# Tuning a minibinder against the AbiEii toxin

The surface covered by this binder belonged to AbiEii, the nucleotidyltransferase toxin of a type IV toxin-antitoxin system from Pseudomonadota. It combined a largely polar loop and its flanking helices with a separate helical stretch bearing hydrophobic side chains. All structures and outcomes described here came from computation, not from experiment.

Target sequence: MPAPRLRAYPIYTVIAEKLHAIALLGMTNTRLKDYFDLLVLLDREQLDPELQARAIQATFERRGTLVPDVMPIGLTDAFAHDASRRSLWLAFLKKNELPPDPLAAVVDRVRSALAPALIRAVWLSSQAG

Starting binder, 63 residues: SEELIQELVREEAEDYDDEELLSFARNFLRDAEESDDPSLARAFRVIAKAFLVGILRSIRERR

In the starting model, the binder's first and third helices lay against the target's loop, Met27 to Arg31. Its second helix and the preceding loop covered the target's stretch from Asp82 to Lys95. Each mutant was made from the running best and compared with it.

## 1. I5S/D15W/F24A/F28W

The I5S/D15W/F24A/F28W mutant was predicted to leave the binder far less able to bind the target. No reliable pose emerged. Binder Ile5 had touched target Thr28, Asp15 had met target Lys95, and both phenylalanines had rested on target Leu88. Shrinking two hydrophobic side chains while enlarging other residues probably spoiled the fit.

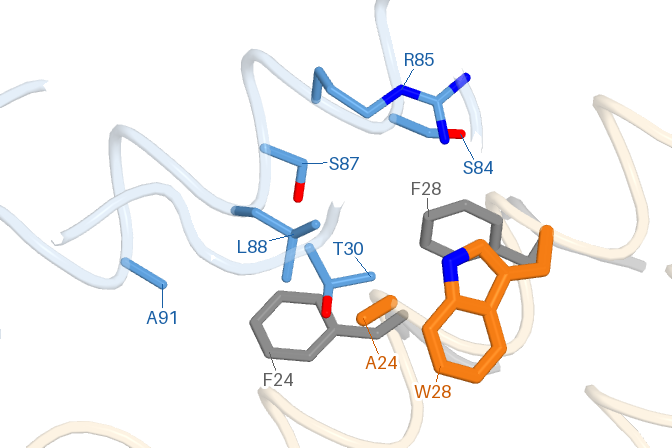
F28W and F24A overlaid on the earlier pose near target Thr30, Leu88 and Ala91, with old side chains gray, new ones orange and target residues blue. In every panel, a dashed line is a polar contact in that particular model; the text follows the consensus of the predictions, so the two can differ.

## 2. S1M/L8R/D15M

What S1M/L8R/D15M did to predicted binding was improve it greatly. Binder Arg8 kept leucine's packing on target Leu25 and Arg31, adding a hydrogen bond to Asn29 and a salt bridge to Asp34. Arginine's long stem and charged tip seemed to suit this mixed site, despite the nearby positive charge. Binder Met1 reached target Leu24, while Met15 gave up a backbone hydrogen bond to target Lys95 but gained Phe92. All three substitutions were carried forward, sharing the credit.

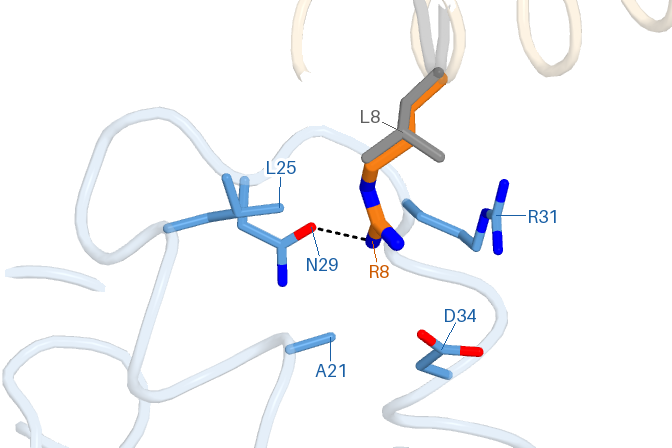
L8R beside target Leu25, Asn29, Arg31 and Asp34.

## 3. L4M/Y16L/F28A

L4M/Y16L/F28A was expected to lower affinity sharply, and the complex could not be modelled with confidence. Binder Leu4 had only grazed the target, but Tyr16 had covered target Ala91, Phe92 and Lys95, and Phe28 had spanned target Thr30, Ser84, Arg85 and Leu88. Losing both rings was the likelier cause.

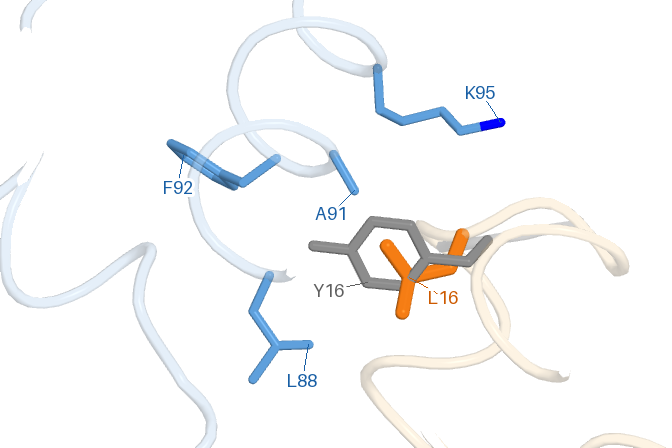
Y16L overlaid on the earlier pose near target Ala91, Phe92 and Lys95.

## 4. E12R/F28N

Binding after E12R/F28N deteriorated badly in the prediction. The binder moved to a different pose, with its Arg12 on target Leu66 and its Asn28 against target Arg63. A positive charge facing target Arg31, together with the loss of the binder's Phe28 ring, may have made the original site unattractive.

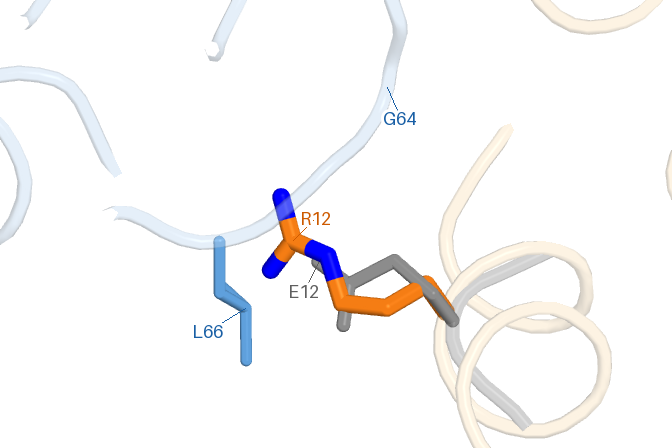
E12R near target Gly64 and Leu66, with the old binder overlaid on the new pose.

## 5. E12L/I47T

For predicted binding, E12L/I47T was strongly detrimental, leaving no dependable pose. Binder Glu12 had lain against target Arg31, and Ile47 against target Thr28 and Thr30. Leucine offered the arginine no complementary charge, and threonine offered less hydrophobic surface, so both may have loosened the hold on the loop.

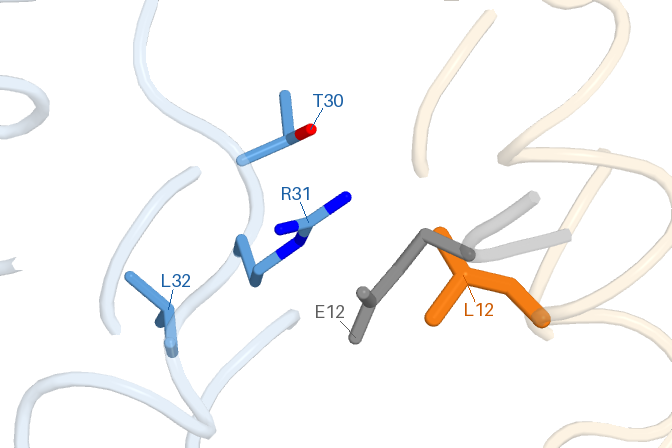
E12L overlaid on the earlier pose near target Thr30, Arg31 and Leu32.

## 6. E12K/E20D/I47T

Introducing E12K/E20D/I47T greatly lowered computed affinity, and the binder's placement was again uncertain. Lysine would have brought like charge toward target Arg31, while binder position 20 had been salt-bridged to target Lys95. Because I47T recurred, the loss could not be pinned on charge reversal alone.

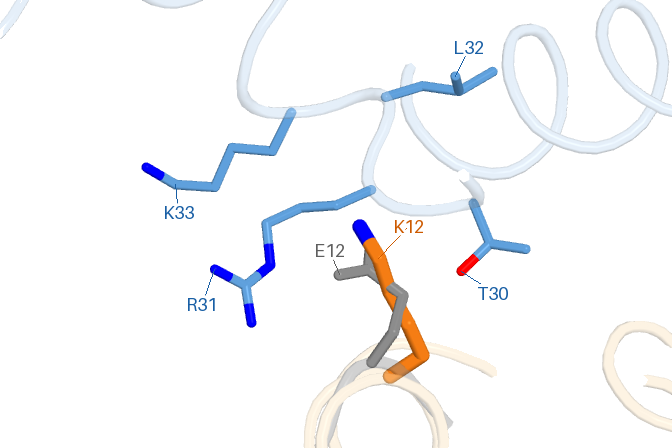
E12K overlaid on the earlier pose near target Thr30, Arg31 and Lys33.

## 7. E12D/F28M

The E12D/F28M mutant was thought to leave the binder much less able to bind. Binder Asp12 gained a salt bridge to target Arg31, but Met28 retained only Arg85 of the target residues that phenylalanine had covered. Binder Arg8 also lost its hydrogen bond to target Asn29. A flexible methionine seemed a poor replacement for the broad ring.

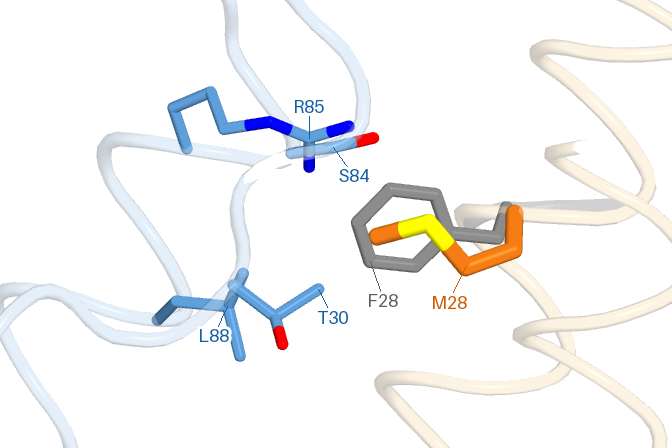
F28M among target Thr30, Ser84, Arg85 and Leu88.

## 8. R8S/E11Q/Y16A/F24R

What R8S/E11Q/Y16A/F24R did to modelled binding was reduce it severely. No trustworthy pose was found. The substitutions removed the charges that had paired binder Arg8 with target Asp34 and binder Glu11 with target Arg31, as well as both rings lying on target Ala91. Both parts of the interface had probably suffered.

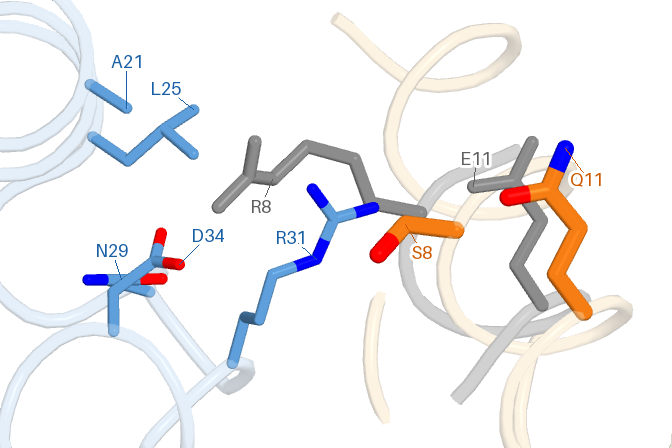
R8S and E11Q overlaid on the earlier pose near target Asn29, Arg31 and Asp34.

## 9. L4G/R8L

L4G/R8L was expected to lower affinity substantially. Binder Leu8 still packed on target Leu25 and Arg31 but could not bond to Asn29 or Asp34, and binder Glu11 lost its salt bridge. This suggested that arginine's polar tip mattered, although glycine at position 4 may also have destabilized the helix.

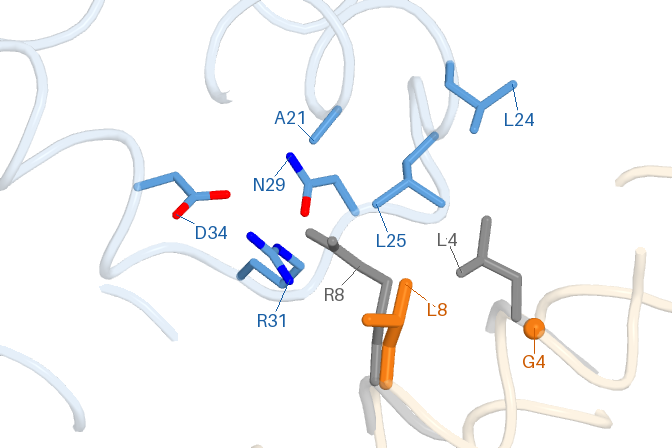
R8L and L4G near target Leu24, Leu25, Asn29 and Asp34.

## 10. M1E/R8Y/E11Y/F24G

Binding after M1E/R8Y/E11Y/F24G was predicted to fall steeply, with no convincing pose. Tyrosines could not reproduce the salt bridges to target Asp34 and Arg31. Glutamate was an unlikely partner for target Leu24, and glycine left nothing to cover target Leu88 and Ala91.

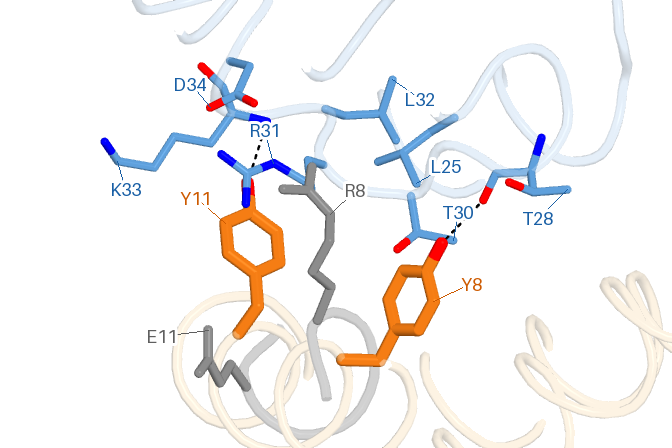
R8Y and E11Y with target Leu25, Thr30, Arg31 and Asp34.

## 11. E12D/E20D/A43Y/E61R

For predicted binding, E12D/E20D/A43Y/E61R was beneficial. Where glutamate had merely packed on target Arg31, binder Asp12 added a salt bridge and hydrogen bonds to that residue's backbone and to target Thr30. Binder Asp20 switched from target Lys95 to Lys94, Tyr43 touched target Thr28 as alanine had, and Arg61 made no lasting contact.

All four were carried forward. The short aspartate seemed well matched to the loop, though its effect was not isolated. Its presence here also pointed to F28M as the likelier liability in mutant 7.

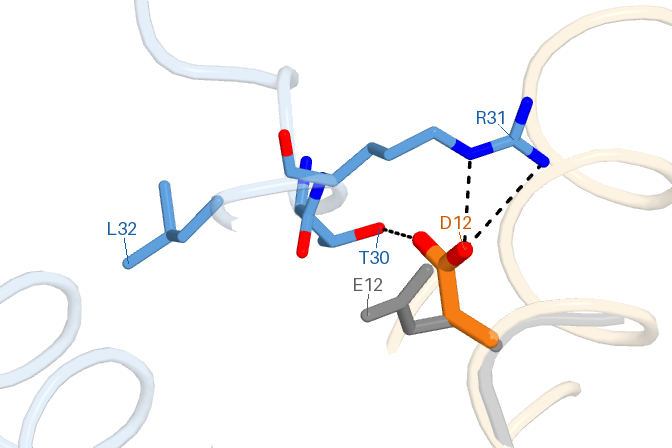
E12D beside target Thr30, Arg31 and Leu32.

## 12. Y16F/F24M

Introducing Y16F/F24M lowered predicted affinity. Binder Phe16 preserved tyrosine's packing on target Ala91 and Phe92, whereas Met24 kept target Leu88 but lost Ala91. Thinner coverage of that helix was a plausible cause, though the missing tyrosine hydroxyl could also have mattered.

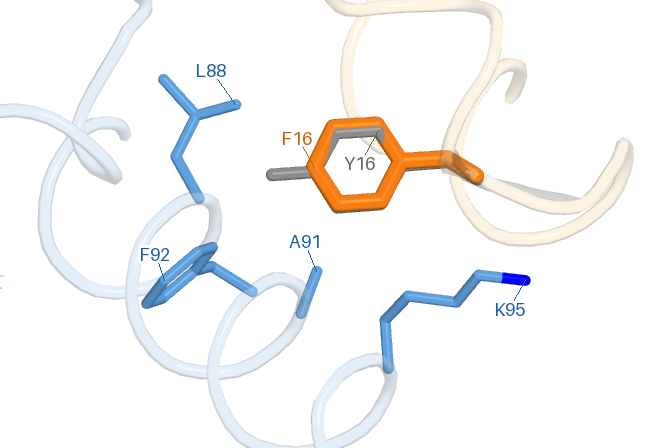
Y16F near target Leu88, Ala91, Phe92 and Lys95.

## 13. R8K/Y16Q/D17G

The R8K/Y16Q/D17G mutant was predicted to be far less able to bind, and its pose was unreliable. Lysine kept the charge but lacked the branched tip with which binder Arg8 had engaged target Asn29 and Asp34. The binder also lost its Tyr16 ring and Asp17's salt bridge to target Lys95, so lysine was not tested cleanly.

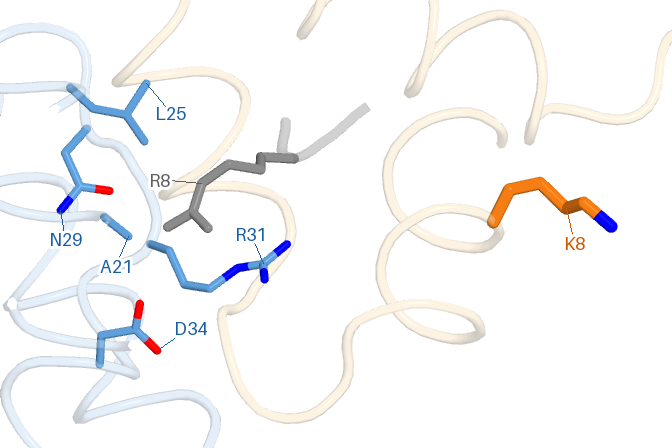
R8K overlaid on the earlier pose near target Leu25, Asn29 and Asp34.

## 14. R8W/N27L/D31N/F44D

What R8W/N27L/D31N/F44D did to computed binding was reduce it drastically, with no credible pose. Tryptophan could not form a salt bridge with target Asp34, and aspartate replaced a ring that had packed on target Met27. Either seemed costly. Near target Ser84, binder Asn27 had made only glancing contact, and Asp31 a hydrogen bond.

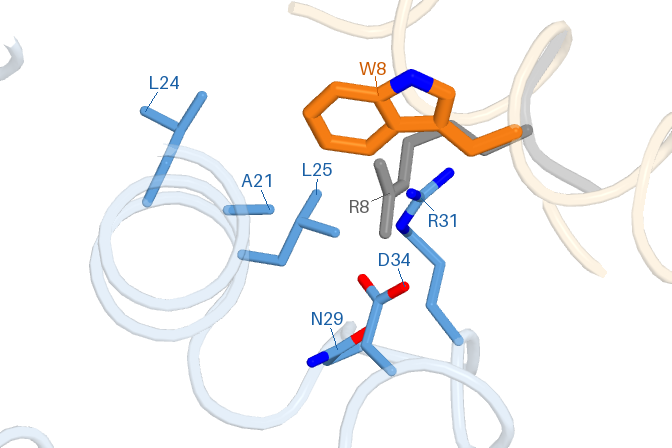
R8W with target Leu25, Asn29, Arg31 and Asp34.

## 15. M1S/Y16F

M1S/Y16F was expected to lower affinity greatly. Binder Phe16 again kept its contacts, but Ser1 lost methionine's packing on target Leu24 and Leu25. The drop exceeded that of mutant 12, which shared Y16F, suggesting that this hydrophobic contact at the chain's tip was valuable.

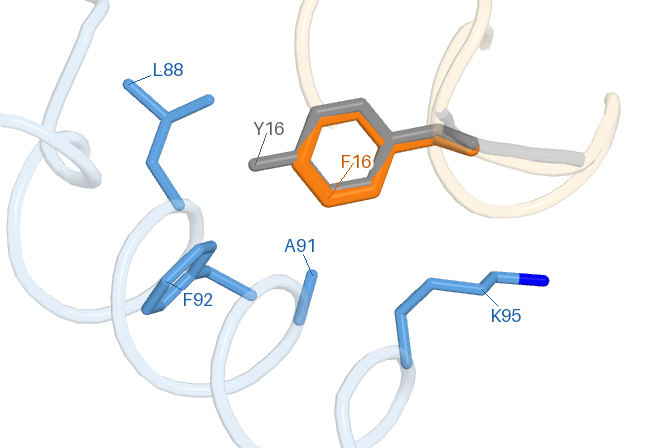
Y16F beside target Ala91, Phe92 and Lys95.

## 16. L21R/R63Q

Binding after L21R/R63Q improved in the prediction, and both substitutions were carried forward. Neither binder position touched the target steadily before or after, and a contact between binder Phe51 and target Thr30 disappeared. The contacts did not explain the gain.

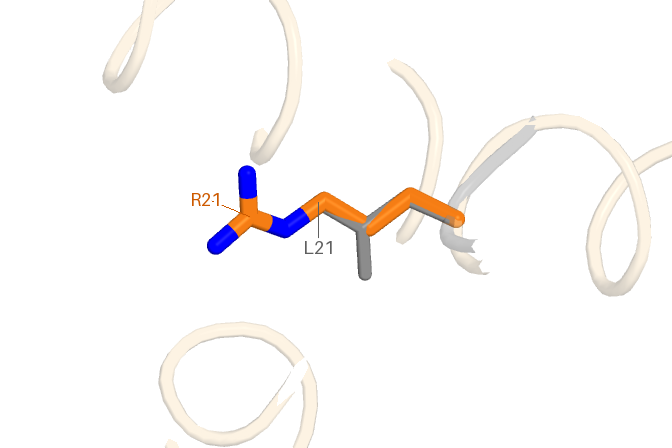
L21R, with no target residue close enough to be drawn.

## 17. R8L/D12E

For modelled binding, R8L/D12E was highly detrimental. Both positions reverted to their starting residues. Binder Leu8 lost the bonds to target Asn29 and Asp34, while Glu12 kept a hydrogen bond to target Thr30 but let go of Arg31. This supported the value of the polar network without separating the two contributions.

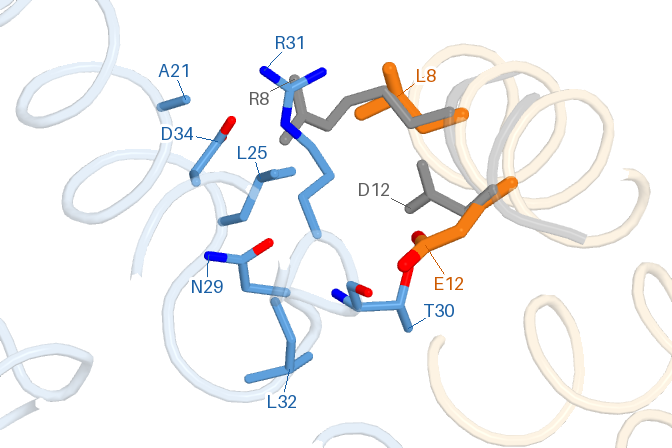
R8L and D12E near target Asn29, Thr30, Arg31 and Asp34.

## 18. F24L/R30V/D31E/I47M

Introducing F24L/R30V/D31E/I47M lowered computed affinity. Binder Leu24 traded target Ala91 for Ser87, Val30 lost arginine's hydrogen bond to target Ser84, and Met47 lost target Thr30. Binder Glu31 preserved aspartate's bonds to target Ser84 and Arg85, but binder Phe28 covered less of the target. Several small losses may have added up.

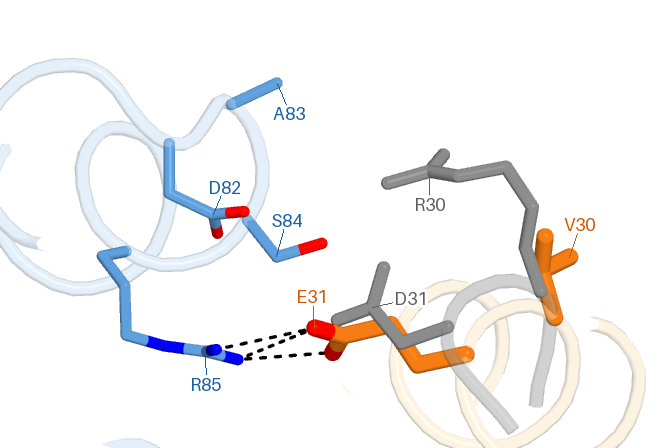
D31E and R30V near target Asp82, Ser84 and Arg85.

## The resulting design

Mutant 16 was the best overall, with a confidently modelled interface and far better predicted binding than the start. It carried S1M/L8R/E12D/D15M/E20D/L21R/A43Y/E61R/R63Q.

Final sequence: MEELIQERVREDAEMYDDEDRLSFARNFLRDAEESDDPSLARYFRVIAKAFLVGILRSIRRRQ

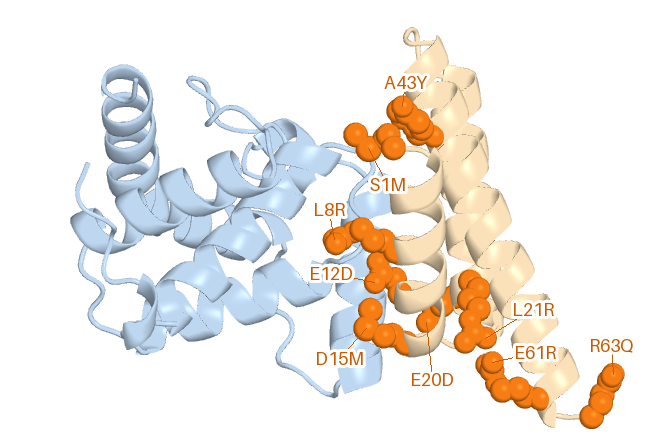
The whole final complex, with the target pale blue, the binder pale orange and side chains that differ from the start as orange spheres.

## What the target wanted from a binder

Around the target's loop, the predictions favored a polar network: binder Arg8 reaching target Asn29 and Asp34, binder Glu11 pairing with target Arg31, and a short acid, binder Asp12, engaging target Thr30 and Arg31. Hydrophobic packing framed it, with binder Met1 on target Leu24, Phe44 on target Met27, and Ile5 and Ile47 on target Thr28.

Along the target's other stretch, they favored aromatic rings: binder Tyr16 on Ala91 and Phe92, binder Phe24 on Leu88 and Ala91, and binder Phe28 linking Leu88 to the loop's Thr30. Binder Arg30 and Asp31 supplied hydrogen bonds to target Ser84.

The predictions disfavored mutants that replaced Arg8, put a positive or hydrophobic residue at position 12, made position 1 polar, or exchanged those rings for smaller or more flexible side chains. Since every mutant combined substitutions, these preferences remained inferences from recurring patterns.